# Fitting a minibinder to cyclic pyranopterin monophosphate synthase

This site on cyclic pyranopterin monophosphate synthase poses a problem of mixed chemistry. Its helices present nonpolar side chains among charged ones, while its strands offer backbone groups flanked by lysine and arginine. A binder has to cover the greasy surface and also compensate any polar groups that it takes away from water.

Target sequence: MSSTDNTENTHLTHVREDGSAHMVDVTAKSETSRTAVATGRVRTREDVLDMIFDPANEGLPKGDALPVARVAGIMGAKKTPEIIPLCHPLPLGKITVDFTREADAVRIEASVKTRGVTGVEMEALTAVTSAALTVYDMIKAVDKHAVIDDIRVLAKSGGKSGDWDVR

Starting binder, 67 residues: RSEQLLELLEALREMRELYLRYEAGEPEFPDAEPDEEYTKEDFEQFKKDYPVVLRYYEAAVAAEAAQ

Predicted complex (target, then binder):
Amino acid sequence: MSSTDNTENTHLTHVREDGSAHMVDVTAKSETSRTAVATGRVRTREDVLDMIFDPANEGLPKGDALPVARVAGIMGAKKTPEIIPLCHPLPLGKITVDFTREADAVRIEASVKTRGVTGVEMEALTAVTSAALTVYDMIKAVDKHAVIDDIRVLAKSGGKSGDWDVR
Amino acid sequence: RSEQLLELLEALREMRELYLRYEAGEPEFPDAEPDEEYTKEDFEQFKKDYPVVLRYYEAAVAAEAAQ
């Protein structure tokens, strides 16, 4: 299929303004800004959520969970190729990890940006997972039965498939 | 436990370098678009996080040395 793929890709991906199938010059494909957003949560008791979020609370025995978990999430995104065997290293830009309180959980949201030809969904998922594990570790002395769940991609942008957001 | 502390120390060093680059206004990419760069709020969050995580690391080192 090499010659057909070359001409098909050139012709078939070049859907012209006249309605014909468009084969854009595939060598013109370039690096683009790409973002992925993922979420997850750590479910725990209300009294533990007070220890994490309520500034009037005495706090957790191990100290503030969220700063430590945020750093862990950022490091997780960067170490994705070490954890996920089929992911190769990518040049990562902005990585953010944010926490919000839900009625029964710490909600985690991570956003990862890159410039490249590959999306960063796995990096965002790894950031959330690493942050969630760290929250769990920081609260396990007071809740051994916390549950990490609802880890999923929320949104992506950039790339050929376009943007989507299923928040 | 000692390997976990070394990883945390590495993370703190990387976080400090990231923070210093934020203060210097250095972009993560050469031609970064505004949505590709950290915001002022992100910089402030990093500033708040660093001393907290550093104290956590120092406490863990002290506890290990006392054993």

The structures and binding effects described here, however plausible, are computed predictions rather than measurements. Each step changes the baseline, meaning the best design so far. Target residues are always labelled as such, and all others belong to the binder.

## Step 1: E37Q, D42E, V53I

The thing to know about E37Q, D42E and V53I is that together they strengthen the predicted interaction. In the loop, E37 only grazes target K94, whereas Q37 makes a backbone hydrogen bond to it. In helix 2, the longer E42 keeps the salt bridge to target K94 and also reaches target T96. Isoleucine adds a carbon at position 53, shifting its nonpolar contacts from target P67 and V68 to target V68 and V71.

Elsewhere, D31 gains a salt bridge to target R115 and Y38 meets target T96, while V52 and Y56 lose some packing. No single change can take the credit, and all three enter the baseline.

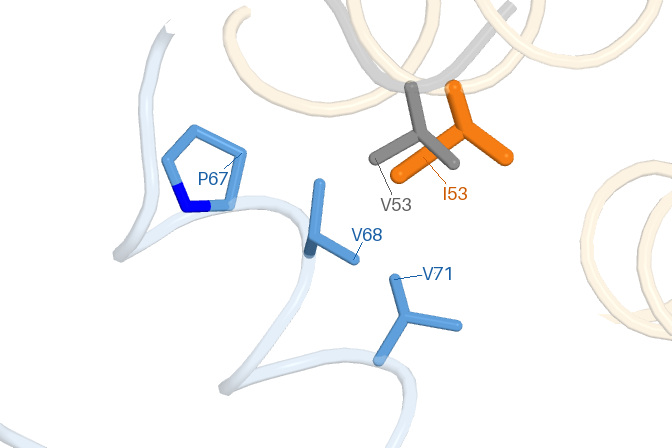
V53I, with the old side chain in gray, the new one in orange and target P67, V68 and V71 in blue. These views use one predicted model apiece and draw its polar contacts as dashes; the text goes by what most predictions agree on, which may be fewer bonds.

## Step 2: A11P, E14Q, F29E

Predicted affinity following A11P, E14Q and F29E, with the baseline as reference, decreases. P11 rests against target M75, but proline lacks the amide hydrogen needed to continue the bonding pattern of helix 1. A turn away, Q14 reduces a salt bridge with target K78 to a hydrogen bond. In the loop, E29 loses the phenyl ring's contacts with target G93, T114 and R115. Any of these could contribute, and the baseline stays.

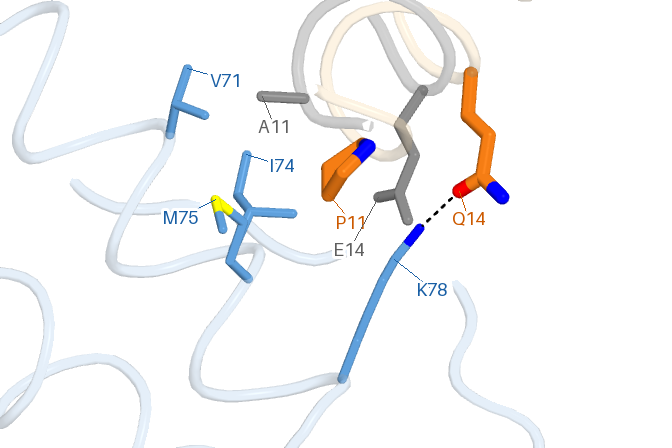
A11P and E14Q beside target V71, I74, M75 and K78.

## Step 3: E23K

Next to the baseline, the E23K variant is predicted to bind about equally well. Neither residue at this helix 1 position holds a contact with the target, which may be why reversing the charge matters little. E7 gains contact with target M75, and the salt bridge from D31 to target R115 disappears without evident net cost. The change is not kept.

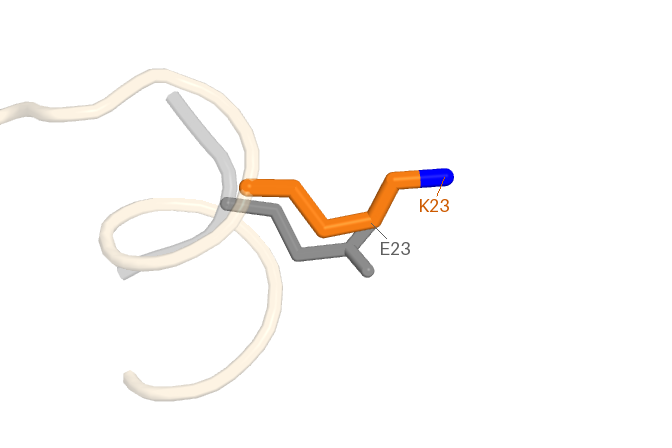
E23K, with no target residue near enough to draw.

## Step 4: L18Y

Computed affinity following L18Y turns out lower. L18, in helix 1, has no lasting target contact, while tyrosine makes a hydrogen bond to target K78. However, Y38 loses contact with target T96, and D31 its salt bridge. Fitting the larger ring into this baseline may disturb the loop, so a new hydrogen bond need not bring a net gain. Leucine stays.

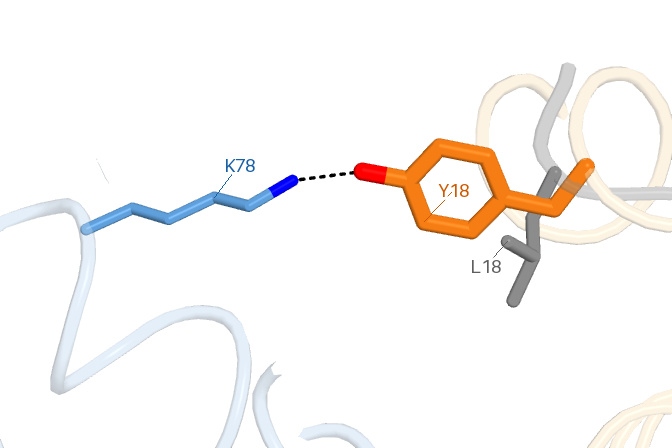
L18Y beside target K78.

## Step 5: D35E

The thing to know about D35E is that it weakens the modelled interaction. Loop residue D35 forms a salt bridge with target K113, but E35 only brushes target K94 and K113. The charge is the same, so the extra methylene probably misplaces the carboxylate. A contact gained between Y56 and target M138 does not make up the difference, and the change is dropped.

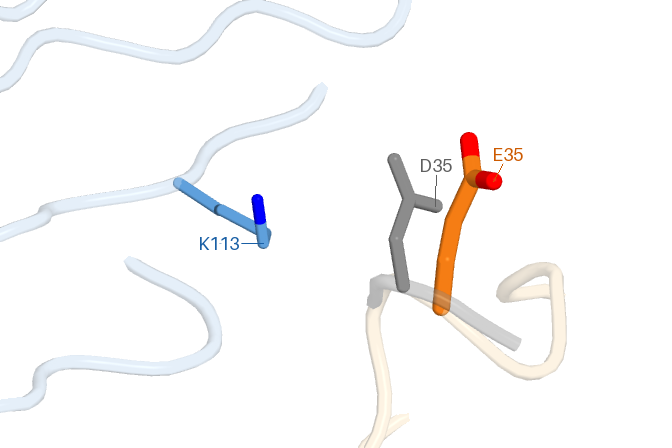
D35E beside target K113.

## Step 6: Q37F

Predicted affinity following Q37F decreases relative to the baseline. The backbone hydrogen bond to target K94 survives, but the ring finds no new partner, and D31 again loses its salt bridge. An exposed nonpolar group may suit this loop poorly, though the contacts give no firm explanation. Q37 stays.

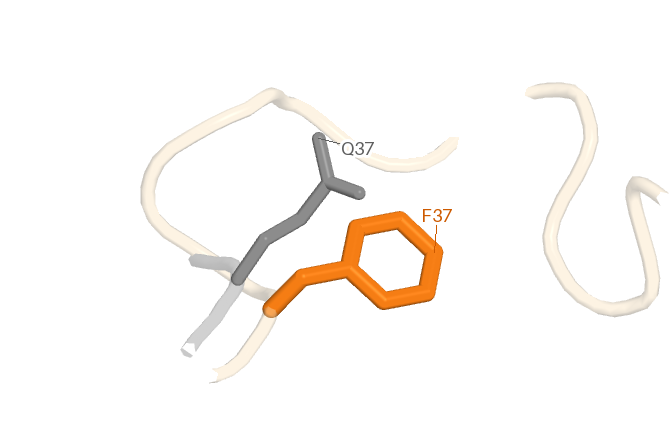
Q37F, with no target residue within drawing range.

## Step 7: F29M

Next to the baseline, the F29M variant is expected to bind about equally well. Methionine keeps none of the ring's contacts with target G93, T114 and R115, so these appear dispensable. The decline in step 2 therefore more likely reflects the charge at position 29 or the helix 1 changes. The baseline keeps F29.

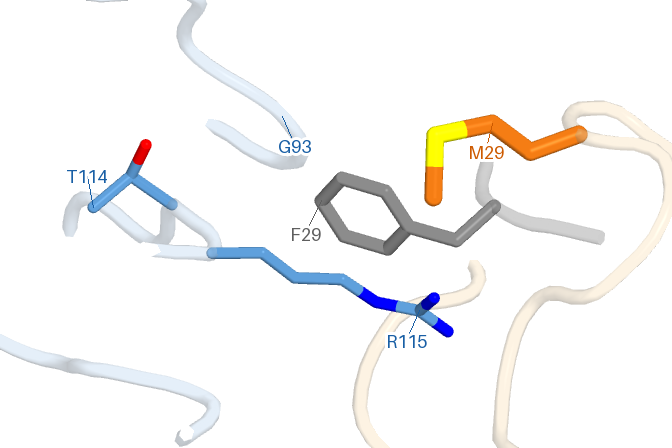
F29M beside target G93, T114 and R115.

## Step 8: Y38E, E42L, Y56W

Predicted affinity following Y38E, E42L and Y56W turns out far lower. The binder can no longer be placed reliably, so only the old contacts offer clues. Y38 lies against target K94 and T96 and hydrogen-bonds to the backbone of target I95. E42 pairs with target K94. Y56, in helix 2, touches target V68 and bonds to the backbone of target K62.

The changes remove an aromatic ring, a charge and a hydroxyl that could each matter, but their effects cannot be separated. All are discarded.

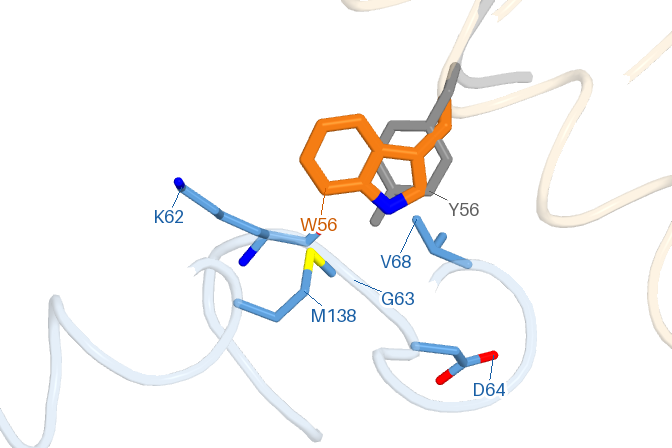
Y56W beside target K62, G63, D64, V68 and M138.

## Step 9: R1M, E23K, E28Q

The thing to know about R1M, E23K and E28Q is that they jointly strengthen the computed interaction. Positions 1, at the chain's start, and 23 make no stable target contact before or after, and loop position 28 gives up a faint touch on target G93 and K94. F29 shifts from target R115 to target K94, D31 loses its salt bridge, and F46 leaves target I74.

These contacts do not explain the gain, although they suggest that the D31 bridge is not essential. All three changes are carried forward.

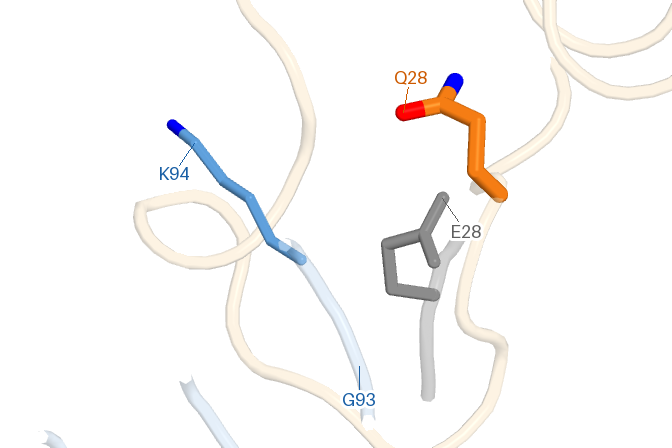
E28Q beside target G93 and K94.

## Step 10: E14D, E42D, Y56H

Predicted affinity following E14D, E42D and Y56H, with the baseline as reference, is roughly maintained. Both shorter acids keep their salt bridges, D14 with target K78 and D42 with target K94, so these positions seem more forgiving of length than position 35. H56 only skims target K62 and V68, where tyrosine rests against the valine. A11 loses its contact with target M75 and Q37 its backbone bond, with little net effect. The baseline is unchanged.

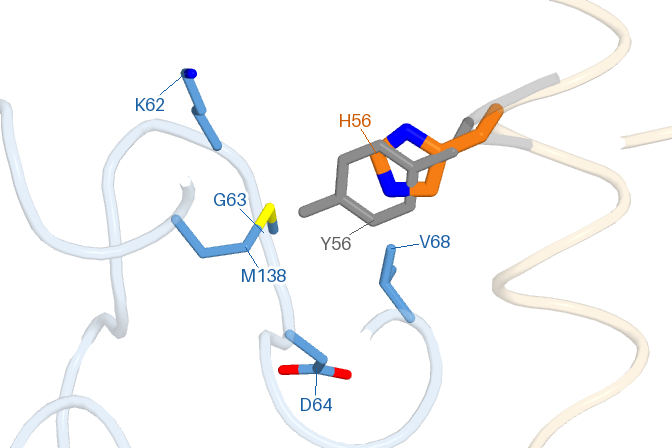
Y56H beside target K62, G63, D64, V68 and M138.

## Step 11: L18Y

Next to the baseline, the L18Y variant is predicted to bind better. Neither leucine nor tyrosine has a persistent target contact here, so the interface offers no explanation. The same change is unfavorable in step 4, but the binder now carries M1, K23 and Q28, and this time no contacts are lost elsewhere. The value of a change can evidently depend on the surrounding sequence. Y18 joins the baseline.

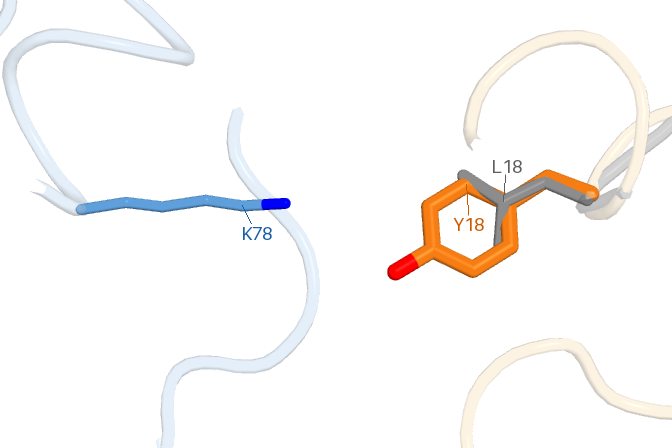
L18Y shown with target K78.

## Step 12: K23P, F29D, E42D

Computed affinity following K23P, F29D and E42D turns out much lower, and no trustworthy bound arrangement emerges. In the baseline, F29 covers target G93 and K94, and E42 contacts target K94 and T96. Since D42 is tolerated in step 10, suspicion falls on the others. Proline may distort helix 1, and aspartate puts a charge in place of a nonpolar ring. As in step 2, a helix proline and an acid at 29 arrive together, so neither is isolated. The set is dropped.

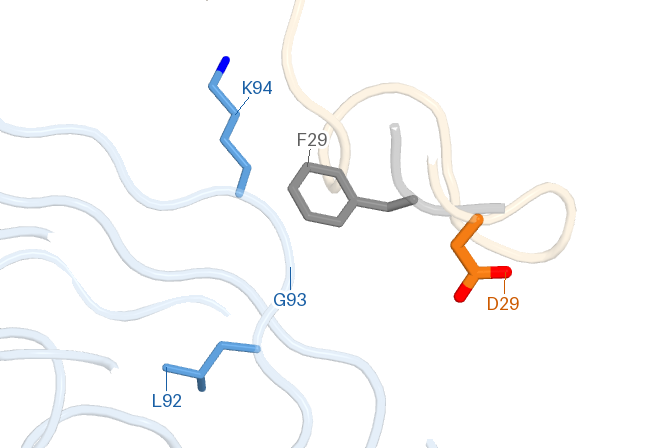
F29D beside target L92, G93 and K94.

## Step 13: A11W, Q45W, I53E

The thing to know about A11W, Q45W and I53E is that together they greatly weaken the predicted interaction. W11 meets target V71 and I74 in place of target M75. In helix 2, W45 only grazes target R70 and D98, whereas glutamine lies against the arginine. E53 keeps contact with target V71 but loses target P67.

A carboxylate on this nonpolar patch is probably costly to strip of water, and the bulky rings may hinder the seating of the helices. None of the changes is kept.

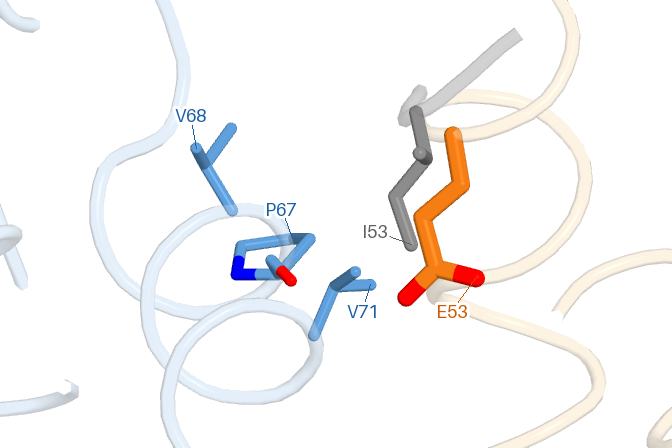
I53E beside target P67, V68 and V71.

## Step 14: Y38D

Predicted affinity following Y38D decreases sharply from the baseline. Tyrosine spreads over target K94, I95 and T96 and hydrogen-bonds to the backbone of target I95. With aspartate, the binder's position becomes uncertain. A short acid presumably replaces neither the ring's surface nor its reach. This single change marks Y38 as a likely anchor and suggests that Y38E contributes to the decline in step 8. Tyrosine stays.

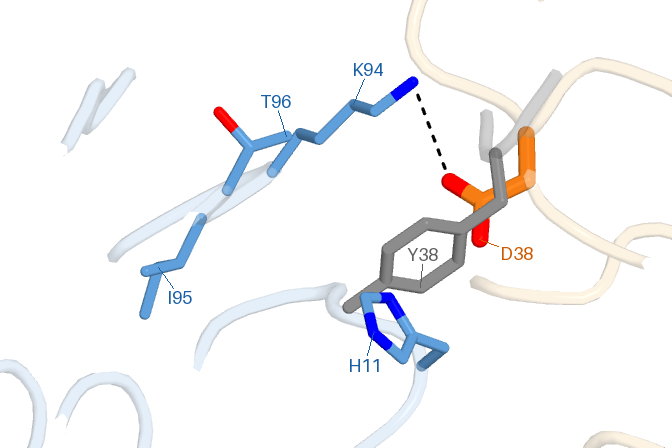
Y38D beside target H11, K94, I95 and T96.

## Step 15: E7R, L8I, D49N

Next to the baseline, the variant with E7R, L8I and D49N is predicted to bind far worse. In helix 1, E7 pairs with target K79 while lying near the like charge of target E82. Arginine swaps the attraction and the repulsion, and also touches target M75. Position 8 stays marginal to the interface.

In helix 2, neutral N49 keeps contact with target P67 but loses the salt bridge and packing with target R70. That loss is a plausible cause, though it is not isolated, and Y38 also loses packing against target I95. The baseline stands.

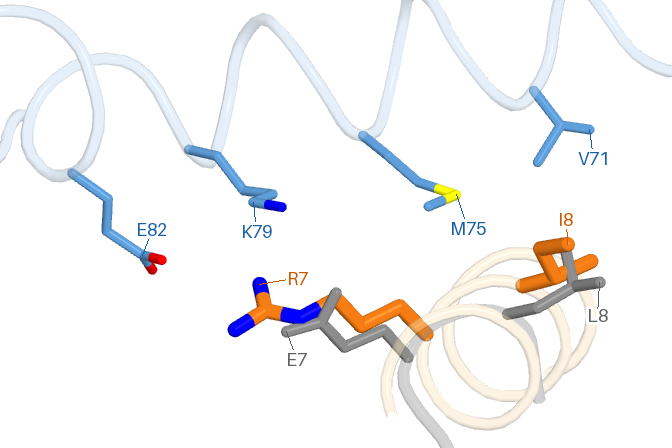
E7R and L8I beside target V71, M75, K79 and E82.

## Step 16: A11M, E14W, E36T

Modelled affinity following A11M, E14W and E36T turns out far lower. M11 extends its contact from target M75 to target V71 and A72. W14 trades the salt bridge with target K78 for contact with target I74. In the loop, T36 gains a backbone bond with target K94 but gives up glutamate's hydrogen bond to target S33 and salt bridge to target R115.

E10, M15 and Y18 also gain contacts, so a busier interface is not necessarily a better one. The lost charge pairs may outweigh these additions, and the changes are discarded.

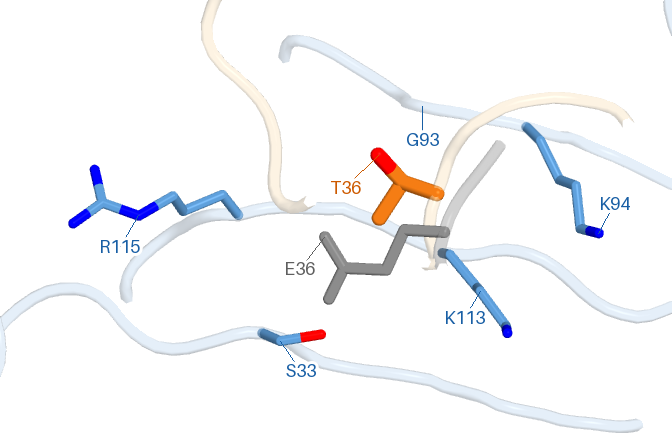
E36T beside target S33, G93, K94, K113 and R115.

## The resulting design

The best design is the baseline set in step 11. It carries R1M, L18Y, E23K, E28Q, E37Q, D42E and V53I, and is predicted to bind far better than the start.

Final sequence: MSEQLLELLEALREMREYYLRYKAGEPQFPDAEPDEQYTKEEFEQFKKDYPVILRYYEAAVAAEAAQ

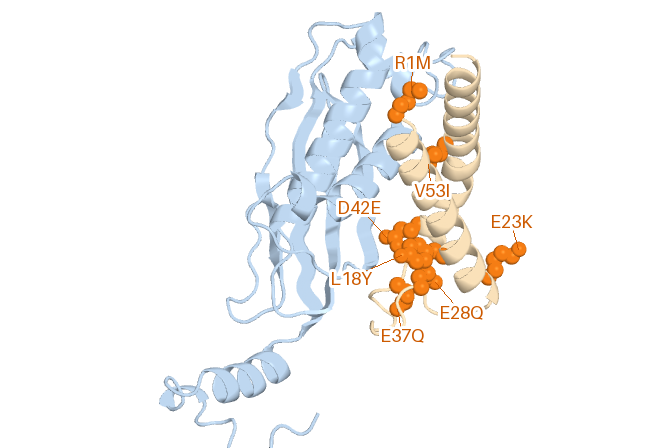
The whole final complex, with the target in pale blue, the binder in pale orange and side chains that differ from the start as orange spheres.

## What this target wants

The predictions favor tyrosine at position 38, lying along the target strand and bonding to its backbone, with the backbone of Q37 engaged alongside. They also favor acids facing the target's basic residues: E7 at target K79, E14 at target K78, E36 at target R115, E42 at target K94 and D49 at target R70. Support for these pairs comes from combined changes, and either acid appears acceptable at 14 and 42. On the target helices, the favored design uses modest nonpolar side chains, with A11 at target M75, V52 at target P67 and I53 at target P67 and V71, while Q45 lies against target R70.

The predictions disfavor an acid at 38, a longer acid at 35 and phenylalanine at 37. With less certainty, they argue against prolines in helix 1, acids at 29 or 53, bulky residues at 11 or 45, and trading salt bridges for extra packing. Positions without lasting contacts can matter too, as 18 does, but the side chain favored there depends on the rest of the binder.